# Remodelling a minibinder against a Chloroflexota DinB protein

The target was the damage-inducible protein DinB from Chloroflexota, or possibly one domain of it.

Target sequence: MQNNTIDKMFEYNLWANTQLIKLCKGLSDEQLEMEAKGVFGKIHPTLVHLIQAEGGYLNRMTGKRPWAEDLDWENMSMSDLLEKATLSGNRLIEMASQVDPAIQHTVDYQGQPFHYFNWTVVLQALYHGIEHRTQIKILLTHLGVEHPNLSAWDYTESLSF

Its site spanned loops, helices and strands, and was covered by a helical minibinder of 63 residues.

Starting binder sequence: MKMTLEELQKTEKYQKLYKEYKALILAAETVNEKKYYISEFAVKFPGYEDDITLMMPMKFIYQ

Predicted structure:
Amino acid sequence: MQNNTIDKMFEYNLWANTQLIKLCKGLSDEQLEMEAKGVFGKIHPTLVHLIQAEGGYLNRMTGKRPWAEDLDWENMSMSDLLEKATLSGNRLIEMASQVDPAIQHTVDYQGQPFHYFNWTVVLQALYHGIEHRTQIKILLTHLGVEHPNLSAWDYTESLSF
Amino acid sequence: MKMTLEELQKTEKYQKLYKEYKALILAAETVNEKKYYISEFAVKFPGYEDDITLMMPMKFIYQ
């Protein structure tokens, strides 16, 4: 049993990603072509971006991604993506409450420094997942595909108490 | 030896792709579509993705 709220947030994040990828694994190639104005992209590229970004957040905080380099993300199957999401999701659970939130990072882009903190990265990791999963749910709605709401209430109900 | 981001930005590969993706980013109608093109650009430069995906949205989206 995790003993703090940040741990619970990232346990939810892994659960939500896993549920959504498993559902999307069942979609046909035609369904995966669905588009809507205002979303990031089609379902598969959005899932890839969502999971690949988790590695980036982990890299910013720890200096390391949870996967091998040079993966062919563009052609990754839903099963392979589920495996990658499980690795990044578990690392986020392990790390998000353990990093020193006040540690500052600086990136210099064309002579303009930008400063951010570990807590900024932790916040972004959770927020980014919610945003992109919502965009995918919108596409599923356009397809008429029944899908879970993936709320915190759904997650709590899924646990055996 | 790994180039700095500044050195990478002077390479012919970077300048060519940047010009192409800048046009796509500017033409995209929505914030999320702009983010898509930034992401596609960033993955072409392994080892620099984190810097690119942090700074390009600041330039093209949140300025």

At one end of the site, the target loop from K37 to K42 met binder helix 3. In the middle lay a helical surface carrying H49, Q52, G56, N59 and R60, flanked by a largely charged loop from R65 to E74. At the other end, strand residues V107, Y109 and F114 offered a hydrophobic patch to binder helix 4.

Nothing here was measured: every structure and outcome came from computational prediction. Each design was made from, and compared with, the best one so far, called the template.

## 1. Q9→K and M55→N

In the starting binder, Q9 only grazed target Y109 and Q110, while M55 lay against V107, Y109 and F114. Substituting lysine and asparagine, respectively, was predicted to impair binding, and the template was kept. The variant could not be placed reliably. A short polar amide probably suited the hydrophobic patch poorly, although the lysine may have contributed.

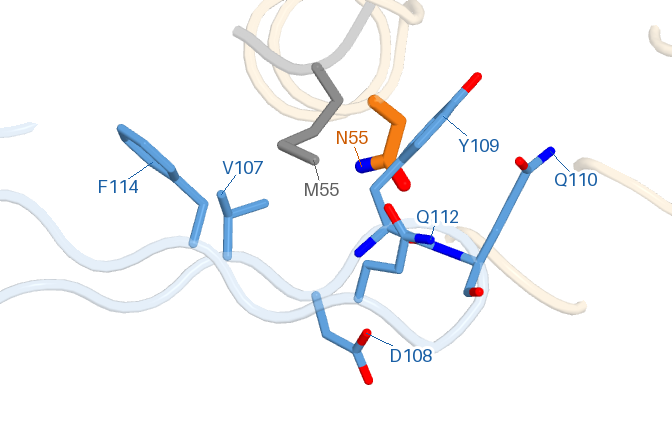
M55→N laid onto the template's pose, with the old side chain gray, the new one orange, and target residues including V107, Y109 and F114 blue. Dashes in these pictures mark polar contacts in a single prediction; the text counts only contacts that most of the models share.

## 2. K13→R, E49→Y and P57→R

Binder K13 and P57 had no consistent contact with the target, and E49 only brushed target R65. Predicted affinity was higher with the three substitutions, and this design became the template.

Y49 hydrogen-bonded to target H49 and rested against Q52, while R57 grazed H49 and R13 stayed unengaged. The pose shifted: binder K2 gained a salt bridge to target E69 but approached the like-charged R65, and binder D51 left target V107. The tyrosine, offering both a ring and a hydroxyl, seemed the likeliest contributor, though this design did not isolate it.

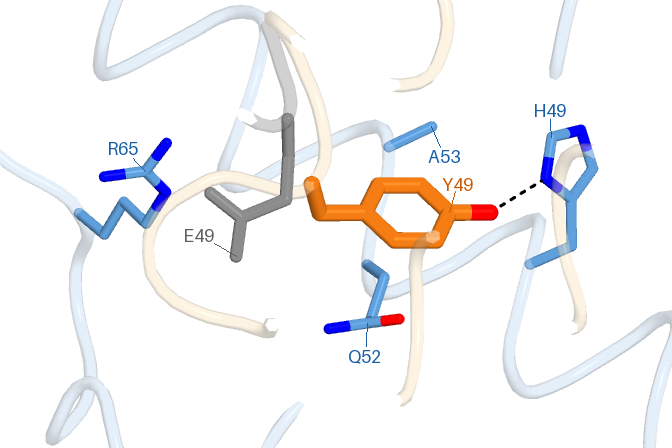
E49→Y beside target H49, Q52, A53 and R65.

## 3. N32→D

Binder N32, in helix 3, hydrogen-bonded to the backbone of target G38 and touched V39 and F40. Aspartate here was predicted to diminish binding sharply, and was not retained. No dependable pose emerged. Aspartate has nearly the shape of asparagine but lacks its side-chain hydrogen-bond donor, so it probably lost the backbone bond while pressing a charge against the loop.

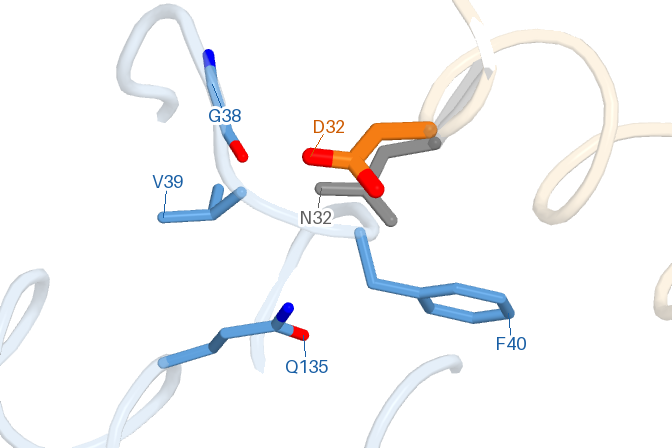
N32→D overlaid on the template's pose, near target G38, V39, F40 and Q135.

## 4. L54→E

L54, in binder helix 4, sat against the rings of target Y109 and F114. With glutamate in its place, predicted affinity was far lower, so leucine stayed. The binder's position became uncertain. A likely reason was the cost of stripping water from a carboxylate to set it on an aromatic surface.

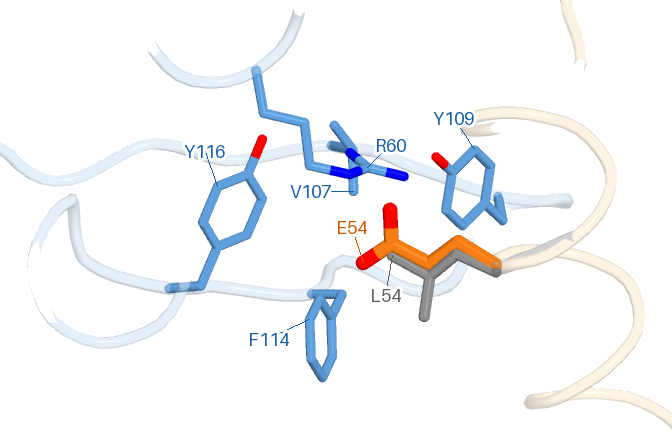
L54→E overlaid on the template's pose, among target R60, V107, Y109, F114 and Y116.

## 5. L54→Y and M55→V

Both binder residues contacted target Y109, and L54 also reached F114. The pair of substitutions was predicted to be strongly deleterious and was dropped. There was no trustworthy pose to inspect. Tyrosine may have been too bulky, or the β-branched valine may have been too short and unsettled the helix.

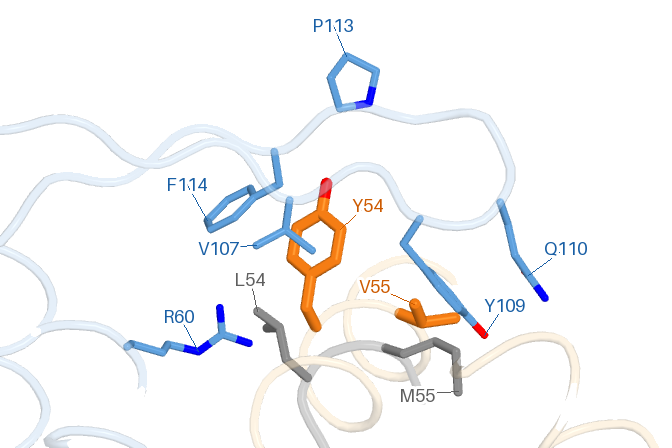
L54→Y and M55→V with target V107, Y109, Q110 and F114.

## 6. M55→F

Binder M55, which leaned on target Y109, was changed alone to phenylalanine. The design was inferior by the score, leaving the template in place. F55 still met Y109 and added a backbone hydrogen bond to it, but in helix 3, binder N32 lost target V39 and binder K35 lost F40, as contacts formed with target G41 and P45. The rigid ring may have nudged the whole binder into a poorer fit.

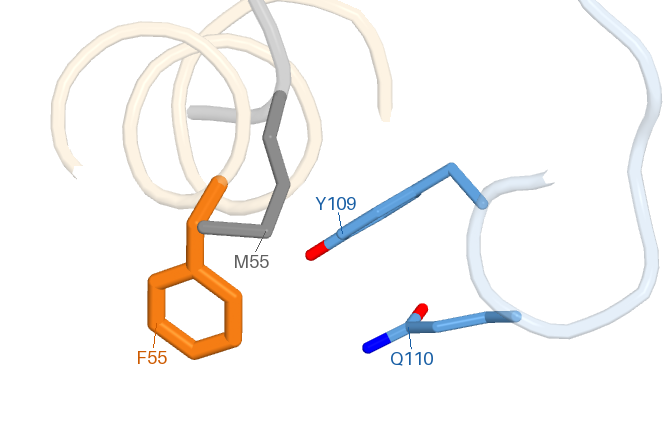
M55→F next to target Y109 and Q110.

## 7. P46→N and D50→W

Binder loop residue P46 touched target E69, D70 and W73. Binder D50 lay over target G56, with a hydrogen bond to N59, a backbone hydrogen bond to R60 and a salt bridge to R65. Replacing both was predicted to impair binding severely, and neither change was kept. The complex was no longer modelled with confidence. Tryptophan probably could not stand in for aspartate's compact polar network, and losing proline may also have loosened the loop.

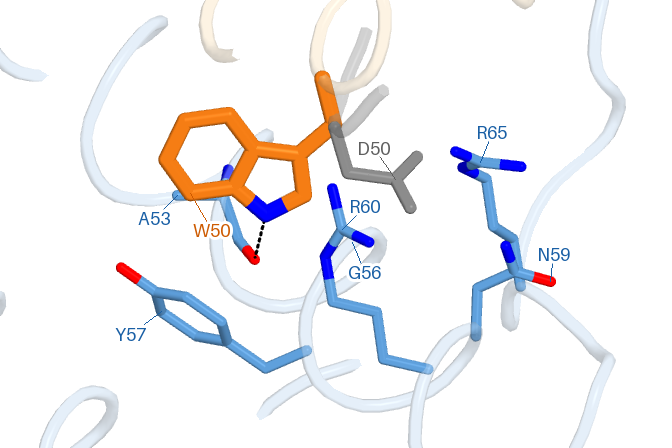
D50→W among target G56, N59, R60 and R65.

## 8. Y49→E, M55→N and M58→F

All three positions lay in binder helix 4, where Y49 engaged target H49 and Q52, M55 met Y109, and M58 met F114. Predicted affinity was lower, and the template stood.

E49 kept Q52 but lost the bond to H49, N55 made no lasting contact, and F58 lay against Y109 instead of F114. Binder D50 gained a hydrogen bond to target Q52, while binder G47 lost one to R65. The losses presumably outweighed the gains, but no single substitution could be blamed.

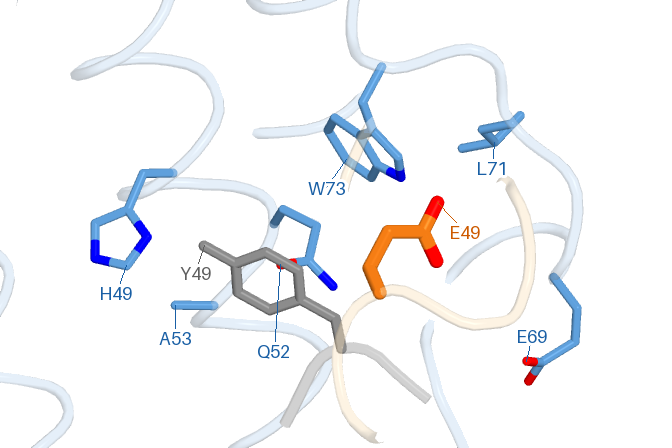
Y49→E with target H49, Q52, L71 and W73.

## 9. N32→M, D50→Y and M58→Q

Binder N32 held the backbone of target G38, D50 bonded to N59, R60 and R65, and M58 covered F114. Together the substitutions were predicted to be highly deleterious, and they were discarded. No clear binding mode remained. Two small polar anchors had been replaced by larger side chains, and a hydrophobic contact by a polar one; any of these could have mattered.

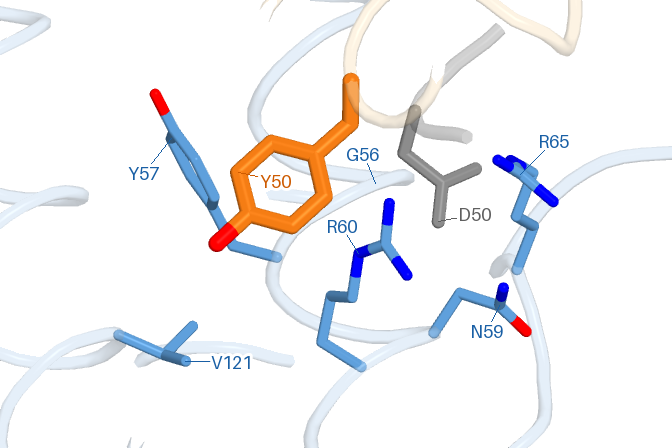
D50→Y near target G56, Y57, N59, R60 and R65.

## 10. Y49→E

Binder Y49, hydrogen-bonded to target H49 and resting on Q52, was returned by itself to the original glutamate. Predicted affinity was much lower, and tyrosine was retained. The variant had no reliable placement, supporting the idea that the ring and its hydroxyl mattered in this template. Context evidently counted too, since design 8 carried the same substitution with a smaller penalty, a difference the contacts did not explain.

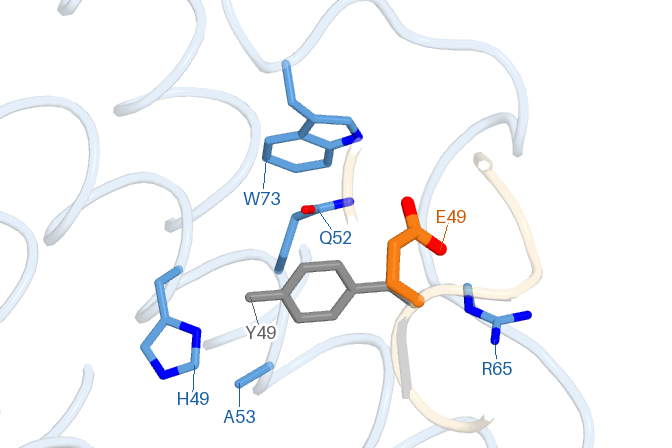
Y49→E overlaid on the template's pose, beside target H49, Q52, R65 and W73.

## 11. K35→V and L54→D

Binder K35 lay along target F40, and L54 contacted Y109 and F114 at the other end of the site. This combination was far inferior by the score and went no further. Its pose was unresolved. As with glutamate in design 4, a carboxylate probably suited the aromatic patch badly, though valine may also have cost the contact with F40.

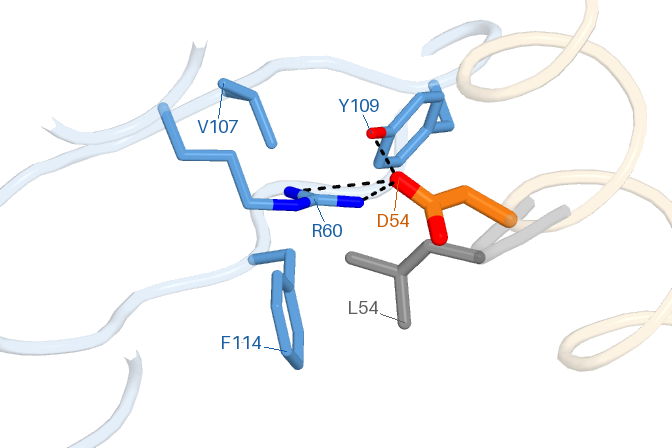
L54→D with target R60, V107, Y109 and F114.

## 12. Y36→I

Y36, in binder helix 3, spread across target F40 and P45. Isoleucine was predicted to diminish binding greatly, so the template was unchanged. The binder could not be positioned with any certainty. Hydrophobicity alone seemed insufficient here, perhaps because a short, branched side chain lacks the reach and flat face of tyrosine.

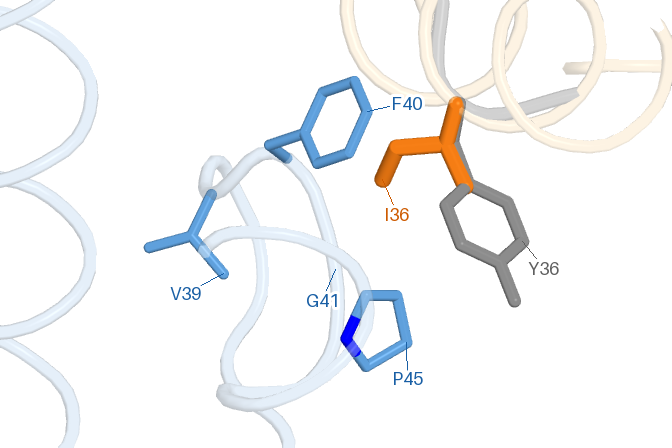
Y36→I overlaid on the template's pose, near target V39, F40, G41 and P45.

## 13. P46→T, Y49→V and L54→I

Binder P46 touched target E69, D70 and W73, Y49 engaged H49 and Q52, and L54 met Y109 and F114. With β-branched residues at all three positions, predicted affinity was far lower, and the design was set aside. It gave no credible pose. Valine could not supply tyrosine's hydrogen bond, a plausible cause given design 10, but the effects of threonine and isoleucine remained unknown.

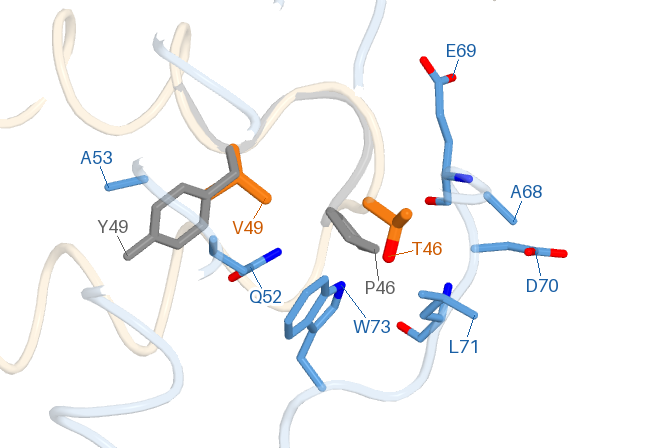
P46→T and Y49→V overlaid on the template's pose, with target Q52, E69, D70 and W73.

## 14. L5→S, D51→T and R57→P

Binder L5 and D51 both contacted target Y109, D51 also through a hydrogen bond, while R57 skimmed target H49. The substitutions were predicted to impair binding and were not carried forward. None of the new residues kept a consistent target contact. Thinner coverage of Y109 was a likely cause, and proline may also have strained helix 4.

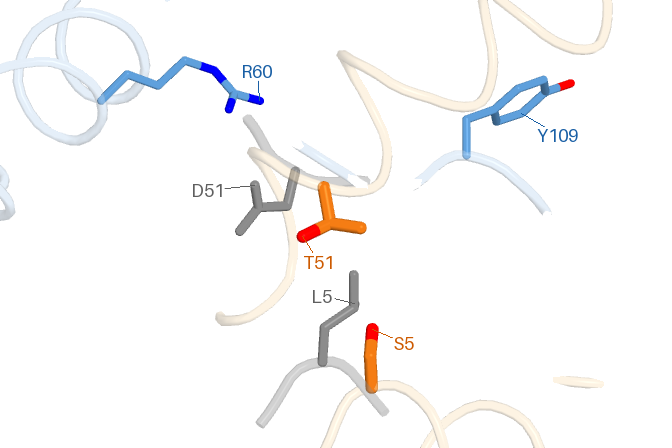
D51→T and L5→S near target R60 and Y109.

## 15. E40→L and L54→M

Binder E40 sat close to the like-charged target E74, and L54 lay against Y109 and F114. This pair was predicted to boost binding, and both substitutions entered the template.

L40 now touched target P45, and M54 kept both aromatic partners. Binder Y36, M55 and M58 gained contacts with target G41, Q110 and Q112, respectively. Trading charge repulsion for a nonpolar contact probably helped, and flexible methionine may have let helix 4 settle, but the two effects were not separated.

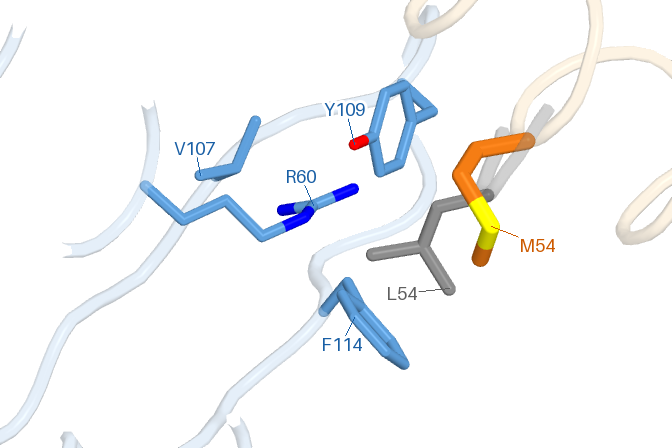
L54→M among target R60, V107, Y109 and F114.

## 16. N32→D and M55→L

In the new template, binder N32 bonded to the backbone of target G38 and touched V39, while M55 met Q110. Predicted affinity was much lower after the two substitutions, and both were dropped. The binder had no well-defined position. Aspartate had been very costly alone in design 3, so it probably sufficed here, leaving little to infer about leucine.

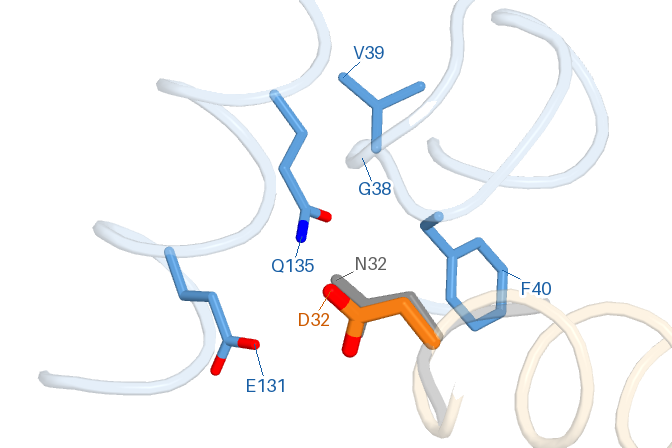
N32→D overlaid on the template's pose, beside target G38, V39, F40, E131 and Q135.

## 17. Y36→L and R57→K

Binder Y36 now contacted target F40, G41 and P45 and hydrogen-bonded to the backbone of K42; R57 only brushed H49. The design was predicted to be strongly deleterious to binding, and the template was kept. No convincing pose was found. Loss of the tyrosine was the likelier cause, echoing design 12, since the other change conserved the charge at a marginal contact.

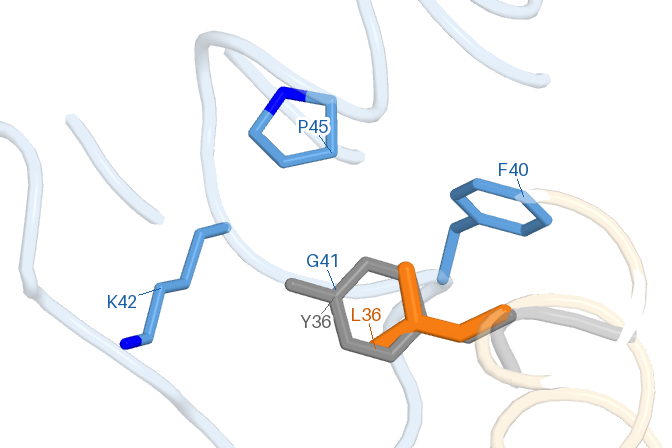
Y36→L overlaid on the template's pose, with target F40, G41, K42 and P45.

## 18. L24→K

L24, in binder helix 2, had no persistent contact with the target. Lysine there was predicted to improve binding, and this design became the template. K24 did not engage the target either, so the contacts did not explain the gain. An indirect effect on the binder's fold or surface charge was possible.

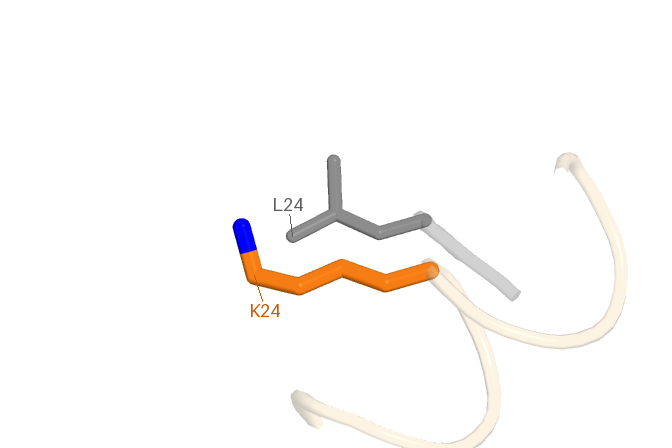
L24→K, with no target residue close enough to be drawn.

## 19. M3→P

M3, in the binder's N-terminal loop, made no regular target contact. Proline was predicted to be about neutral, and the template stayed as it was. P3 was likewise unengaged, consistent with a position that contributed little to the interface.

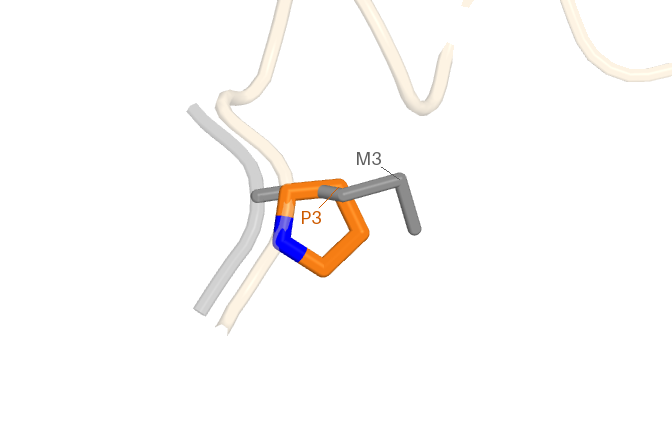
M3→P, with no target residue near enough to appear.

## The best design and what the target wants

Design 18 was the best overall, with predicted affinity far higher than that of the starting binder and a confidently modelled interface. It carried K13→R, L24→K, E40→L, E49→Y, L54→M and P57→R.

Final binder sequence: MKMTLEELQKTERYQKLYKEYKAKILAAETVNEKKYYISLFAVKFPGYYDDITMMMRMKFIYQ

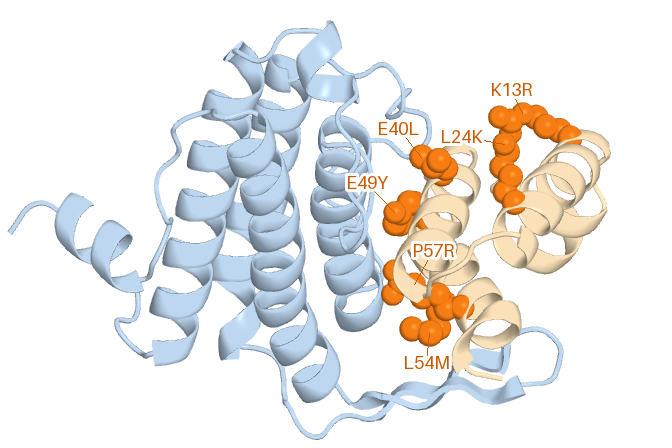
The whole final complex, with the target pale blue, the binder pale orange, and side chains that differ from the start shown as orange spheres.

Around target G38 to P45, the predictions favor asparagine at binder position 32 to bond with the backbone, and tyrosine at 36 to cover F40 and P45. On the central helical surface, they favor tyrosine at 49 against target H49 and Q52. Single substitutions support all three. Aspartate at 50, bonding to target N59 and R65, and proline at 46, against W73, also appear worth keeping, though they were changed only in combination.

Over target Y109 and F114, the predictions favor flexible nonpolar side chains: methionine or leucine at binder position 54 and methionine at 55, probably supported by M58, L5 and D51. Leucine at 40, tested only alongside M54, appears preferable to an acid near target E74, and lysine at 24 is favored for reasons the interface does not reveal. The predictions argue against carboxylates at 32, 49 and 54, aliphatic replacements for Y36, and phenylalanine at 55, and more tentatively against bulky aromatics at 50 or 54.